# Reading the interface between a minibinder and a receiver domain

The starting design was an 88-residue minibinder that laid two helices against its target, a response regulator receiver domain-containing protein from Alphaproteobacteria. All structures and outcomes described here were computed, not measured.

Target sequence: MLQQKVVAIVDDDSAVLSALSSLVRSIGYVALTFSSAEAFLAHPDLSNVTVLISDIQMPGGISGFELQEGLRSRHLSIPTVLMTGLSDEAIRERARESGAWKFMQKPVDSDALIECLEMA

Starting design: SESEREERYERWKEFFKDIKENFKENLEELKEAKKKGGDEEEIKKLKKRLRFYLHLFYNYLNYNKKYIPKEDAEEILEELEELEKLIQ

The binder's first helix followed the target helix that runs from Ala15 to Ile27. Along it, binder Arg11, Phe15 and Ile19 supplied packing, while Asp18 and Asn22 made polar contacts.

The second helix spanned that same target helix and a neighbouring stretch, from Pro107 in a loop to Ile114 in the following helix. At one end, binder Arg49 formed a salt bridge with target Asp13. Binder Phe52, Tyr53, His55, Leu56, Asn59, Tyr60 and Tyr63 made up the rest of this face.

## 1. Asp18 to Glu

The binder with Asp18 to Glu was predicted to be comparable to the starting design. Either acid hydrogen-bonded to target Ser22 and formed a salt bridge with Arg25, so the site apparently accommodated an extra methylene without profiting from it. Asp18 stayed.

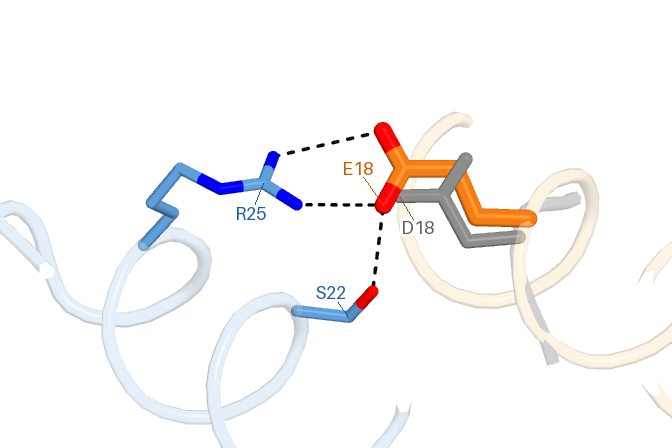
Binder Asp18 to Glu beside target Ser22 and Arg25, with the old side chain in gray, the new one in orange and target residues in blue. Dashes in these pictures mark polar contacts in a single prediction; the text counts only contacts that most of the models share.

## 2. Asn59 to Ser

Of the starting design and the Asn59 to Ser candidate, the better predicted binder was the candidate. On the second helix, the asparagine had rested against target Asp109 and Ser110, where the loop enters a helix. Serine kept that packing and added hydrogen bonds to the backbone and side chain of Ser110. Its short reach probably placed a polar group where the longer amide could not.

Elsewhere, binder Arg11 gained a hydrogen bond to the backbone of target Ser26, and binder Tyr60 settled against target Ser110. Ser59 was carried forward.

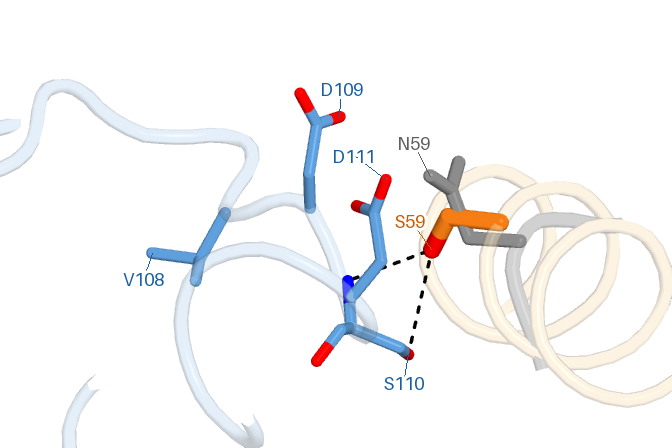
Binder Asn59 to Ser beside target Val108, Asp109, Ser110 and Asp111.

## 3. Tyr60 to Gln

Tyr60 to Gln was predicted to lower affinity sharply relative to the best design so far. The tyrosine had bridged both target helices, touching Leu23, Ser26, Ser110 and Ile114 and hydrogen-bonding to Ser26. With glutamine, the binder could not be placed reliably, leaving no new contacts to read. Losing a broad ring over the leucine and isoleucine plausibly hurt in this sequence context, and Tyr60 was retained.

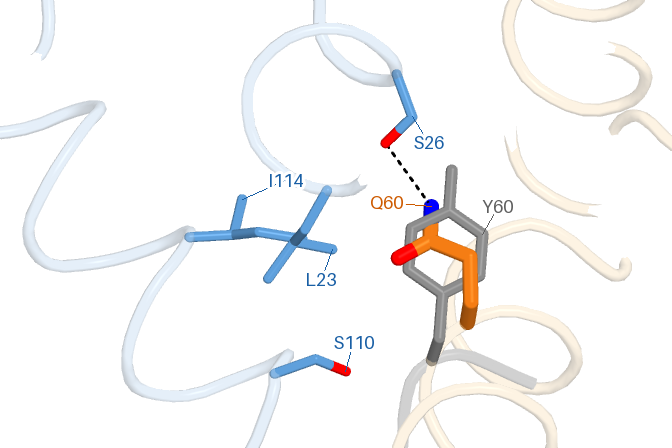
Binder Tyr60 to Gln among target Leu23, Ser26, Ser110 and Ile114.

## 4. Arg11 to Val and Leu56 to Arg

Following Arg11 to Val and Leu56 to Arg, the binder was expected to bind far less tightly than the best design so far. Arg11 had lain against target Ser26 and Gly28. Leu56, in the middle of the interface, had touched target Ala19 and Ser110, with a backbone hydrogen bond to the latter.

No dependable bound arrangement emerged. Valine may have been too short, or arginine too costly to bury at the centre, but this candidate could not separate those effects. Neither substitution was kept.

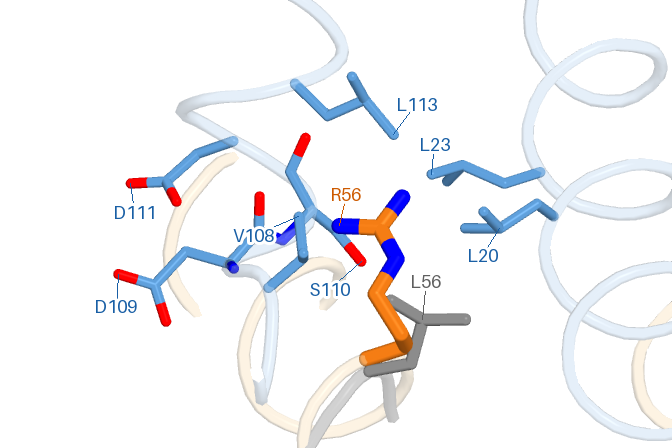
Binder Leu56 to Arg, with the candidate laid onto the earlier design's pose, near target Leu20, Leu23, Val108, Ser110 and Leu113.

## 5. Asn22 to Met and Tyr60 to Gln

The binder with Asn22 to Met and Tyr60 to Gln was modelled as roughly equal to the best design so far. Methionine exchanged the asparagine's hydrogen bond to target Ser18 for packing against Ser18 and Ala19. Gln60 touched target Leu23 and hydrogen-bonded to Ser110, but lacked the tyrosine's contacts with Ser26 and Ile114. Binder Tyr53 lost target Ala15, while binder Leu56 lost target Ala19 and its backbone hydrogen bond to Ser110.

Since Gln60 alone had fared so poorly, methionine seemed to compensate from the other helix, although the contacts did not show how. The pair was not adopted.

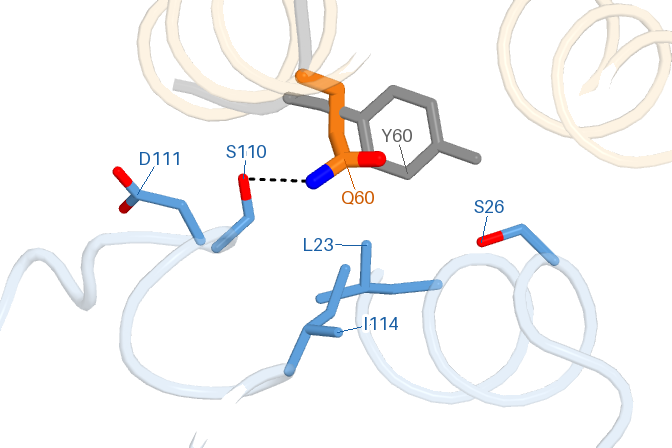
Binder Tyr60 to Gln near target Leu23, Ser26, Ser110, Asp111 and Ile114.

## 6. Tyr60 to Arg

Between the best design so far and the Tyr60 to Arg candidate, the prediction favored the former by a wide margin. The candidate's position on the target was uncertain. A flexible, charged side chain was presumably a poor replacement for a ring that covered target Leu23 and Ile114 while offering a hydroxyl to Ser26. The tyrosine stayed.

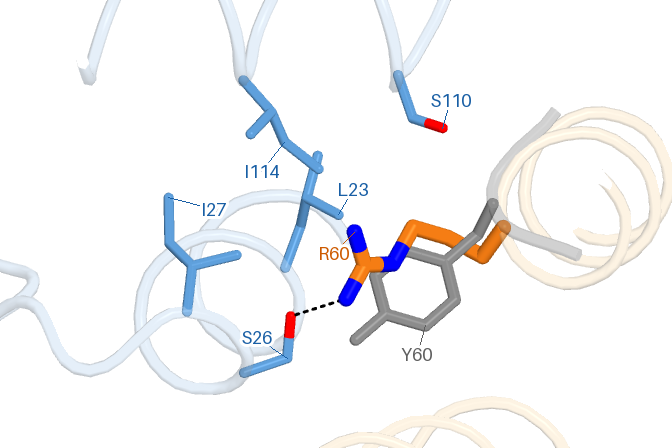
Binder Tyr60 to Arg among target Leu23, Ser26, Ile27, Ser110 and Ile114.

## 7. Ser59 to His

Ser59 to His was computed to reduce affinity compared with the best design so far. Histidine still lay against target Asp109 and Ser110, but traded the serine's hydrogen bonding with Ser110 for a bond to Asp111. Binder Tyr60 also lost touch with target Ser110, although binder Tyr63 gained a hydrogen bond to target Glu118. The bulkier ring may have prevented a close fit at the start of this target helix, and serine was kept.

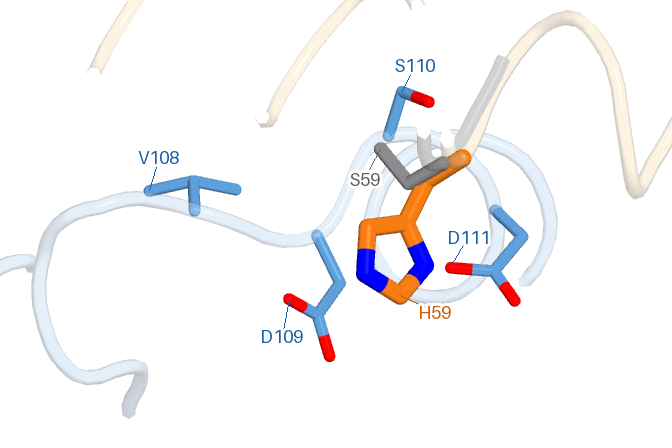
Binder Ser59 to His beside target Val108, Asp109, Ser110 and Asp111.

## 8. Asn22 to Met and Phe52 to Trp

After Asn22 to Met and Phe52 to Trp, the binder was predicted to hold the target far more tightly than the best design so far. Phe52 had occupied a hydrophobic patch formed by target Val16, Ala19, Leu20 and Pro107. Tryptophan kept those neighbours and added a hydrogen bond to the backbone of target Val108. An indole suits such a site because it combines a large nonpolar face with an NH donor.

Met22 again lay against target Ser18 and Ala19. Binder Asp18 gained packing with target Ser22, and binder Tyr63 reached target Glu115 and Glu118, while binder Tyr53 and Leu56 lost target Ala15 and Ala19, respectively. Neither substitution was tested alone on this design, so the credit belonged to the pair. Both were carried forward.

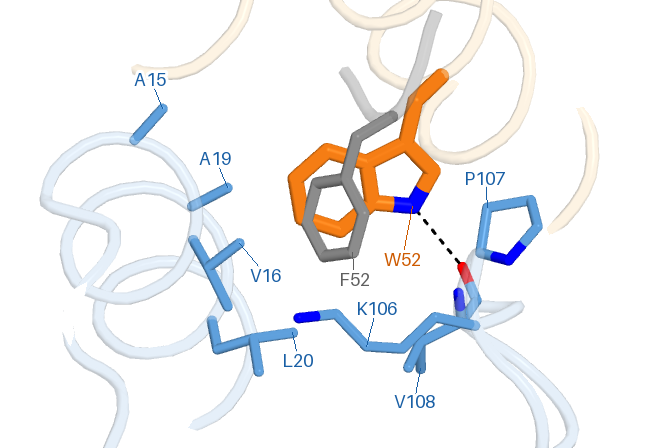
Binder Phe52 to Trp near target Val16, Ala19, Leu20, Pro107 and Val108.

## 9. Arg49 to Ala

With Arg49 to Ala, the candidate was a much weaker predicted binder than the best design so far. The arginine had paired with target Asp13 and leaned on Ala15, whereas alanine made no lasting contact. Binder Trp52, a helical turn away, also lost its hydrogen bond to target Val108, suggesting that the arginine helped seat this end of the helix. Arg49 was retained.

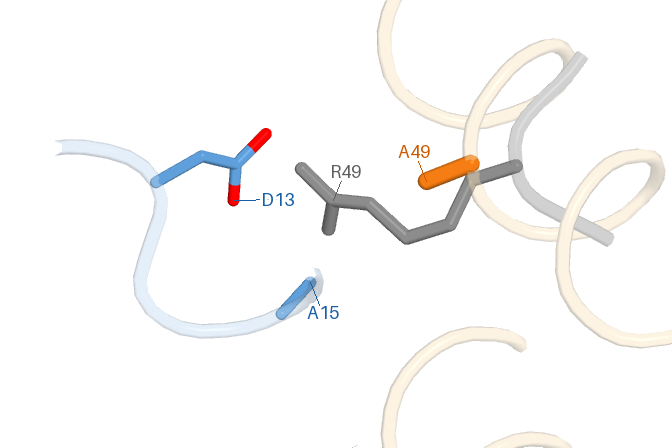
Binder Arg49 to Ala beside target Asp13 and Ala15.

## 10. Phe15 to Trp

Of the Phe15 to Trp candidate and the best design so far, the latter was by far the better modelled binder. The phenylalanine had sat against target Ser22, Leu23 and Ser26, and with tryptophan there was no trustworthy model of the complex. The space between the helices may have fitted a phenyl ring but not the larger indole. The substitution was dropped.

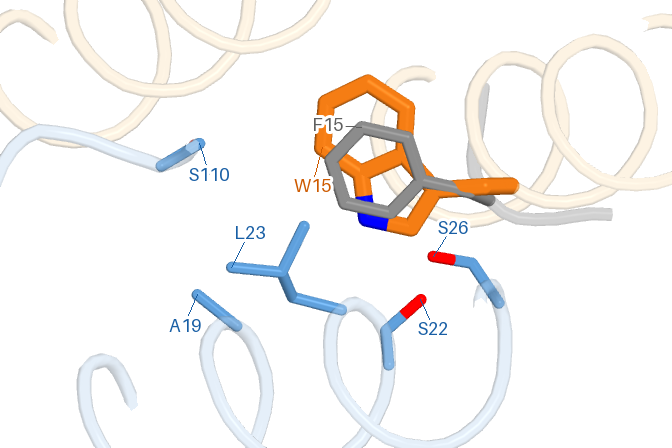
Binder Phe15 to Trp near target Ala19, Ser22, Leu23, Ser26 and Ser110.

## 11. Arg11 to Glu and Ser59 to Gly

Together, Arg11 to Glu and Ser59 to Gly were predicted to cut affinity far below that of the best design so far. Arg11 had stretched across target Ser26, Ile27 and Gly28, but glutamate reached only Ser26. Glycine gave up the serine's hydrogen bonds to target Ser110 and merely grazed Ser110 and Asp111; it also tends to destabilize helices. Either change could have contributed, and neither was kept.

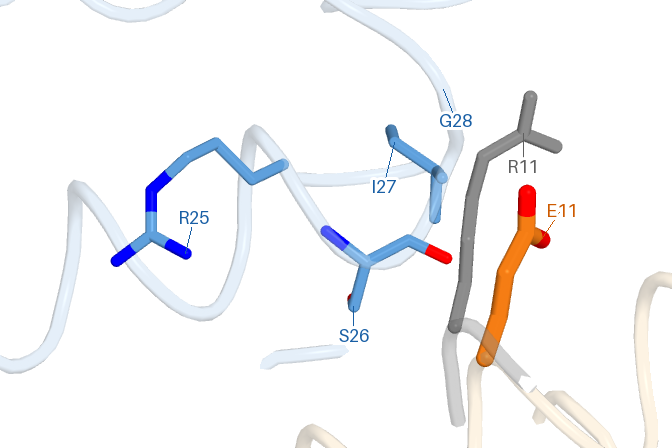
Binder Arg11 to Glu beside target Arg25, Ser26, Ile27 and Gly28.

## 12. Tyr63 to Arg

Following Tyr63 to Arg, the binder was expected to bind more tightly than the best design so far. The tyrosine had rested on target Asp111, Ile114 and Glu115 and hydrogen-bonded to Glu118. Arginine kept the packing against Asp111 and Ile114 and formed salt bridges with Asp111 and Glu118. It probably suited this acidic patch by supplying a positive charge on a stem that could still cover the isoleucine.

Binder Ser59 also changed hydrogen-bond partners, leaving target Ser110 for Asp109 and the backbone of Asp111. Arg63 was carried forward.

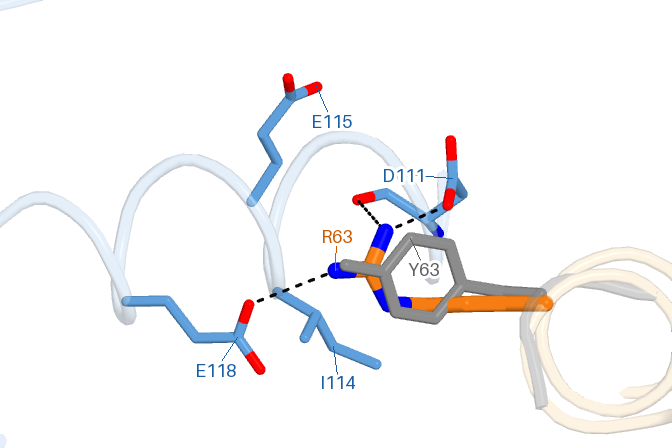
Binder Tyr63 to Arg facing target Asp111, Ile114, Glu115 and Glu118.

## 13. Arg11 to Glu

The binder with Arg11 to Glu alone was computed to be far weaker than the best design so far. Contact again shrank from target Ser26, Ile27 and Gly28 to Ser26 only, this time with binder Ser59 intact. The shorter reach was a likely cause. A negative charge may also have been unwelcome at the C-terminal end of the target helix, where backbone carbonyls are exposed. Arg11 stayed.

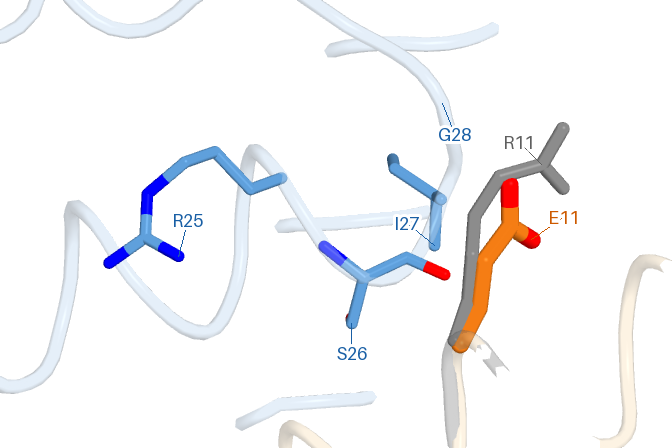
Binder Arg11 to Glu near target Arg25, Ser26, Ile27 and Gly28.

## 14. Asp18 to Glu

Between the best design so far and its Asp18 to Glu variant, neither was clearly the better predicted binder. Both acids touched and hydrogen-bonded to target Ser22, and both paired with Arg25. As in the starting design, the length of the acidic side chain seemed to matter little, and aspartate remained.

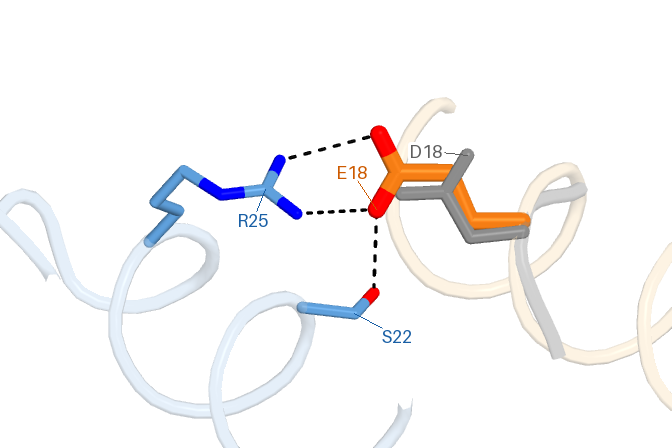
Binder Asp18 to Glu beside target Ser22 and Arg25.

## 15. Glu42 to Tyr

Glu42 to Tyr was predicted to leave affinity about level with the best design so far. This position lay on the second helix but outside the interface, and neither side chain engaged the target consistently. That probably explained why so large a chemical change mattered so little. Glu42 was left in place.

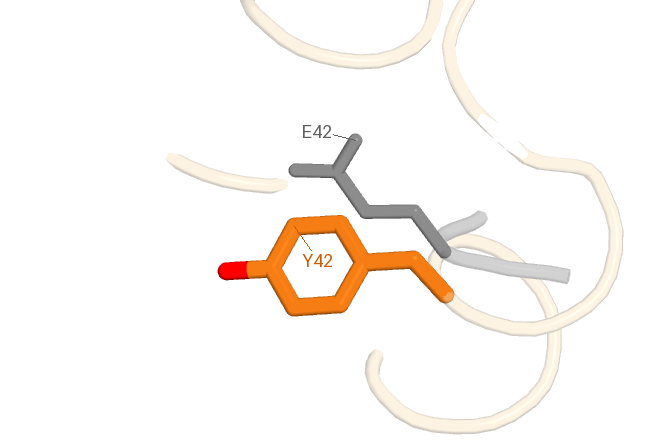
Binder Glu42 to Tyr, with no target residue close enough to be drawn.

## 16. Phe15 to Ala

After Phe15 to Ala, the binder was modelled as binding far less tightly than the best design so far. No reliable placement was found. A methyl group presumably could not fill the space the ring had occupied against target Ser22, Leu23 and Ser26. Together with the tryptophan result, this suggested a site sensitive to size in both directions. Phe15 was kept.

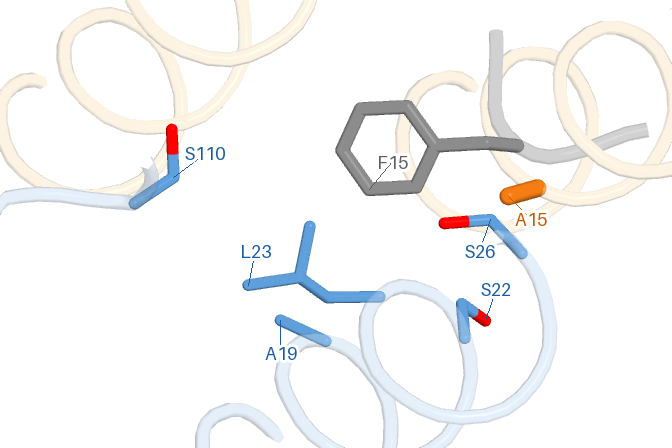
Binder Phe15 to Ala near target Ala19, Ser22, Leu23, Ser26 and Ser110.

## The resulting design

The overall best design was candidate 12, which carried Asn22 to Met, Phe52 to Trp, Asn59 to Ser and Tyr63 to Arg. It was predicted to bind far better than the starting design, and its interface was modelled with confidence.

Final design: SESEREERYERWKEFFKDIKEMFKENLEELKEAKKKGGDEEEIKKLKKRLRWYLHLFYSYLNRNKKYIPKEDAEEILEELEELEKLIQ

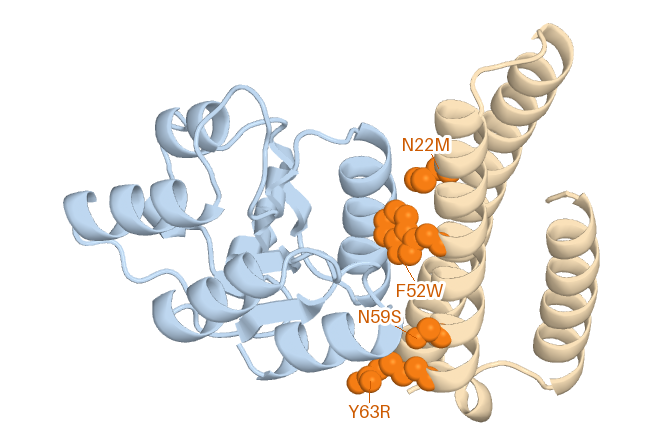
The whole final complex, with the target in pale blue, the binder in pale orange and the side chains that differ from the start as orange spheres.

## What this target wants from a binder

The predictions favored an aromatic core fitted to each site. Binder Phe15 lay over target Leu23, and binder Tyr60 bridged target Leu23 and Ile114. Binder Trp52 covered the patch around target Val16 and Pro107 while bonding to the loop backbone, and was favored together with Met22 against target Ser18 and Ala19.

Around that core, they favored a small hydrogen-bonding residue at binder position 59, where serine outdid asparagine and histidine. Either acid served at position 18, opposite target Arg25. The edges suited long, positive side chains: Arg11 over the end of the target helix, Arg63 between target Asp111 and Glu118, and Arg49 near target Asp13. In the final model, Arg49 retained only its packing against target Ala15, so its value may not rest on a salt bridge alone.

The predictions argued against enlarging or shrinking binder Phe15, truncating Arg49, or putting glutamate at position 11. Replacing Tyr60 was also costly, except when glutamine came with Met22. Val11, Arg56 and Gly59 appeared only in unfavorable pairs, so they remained suspect without being individually tested.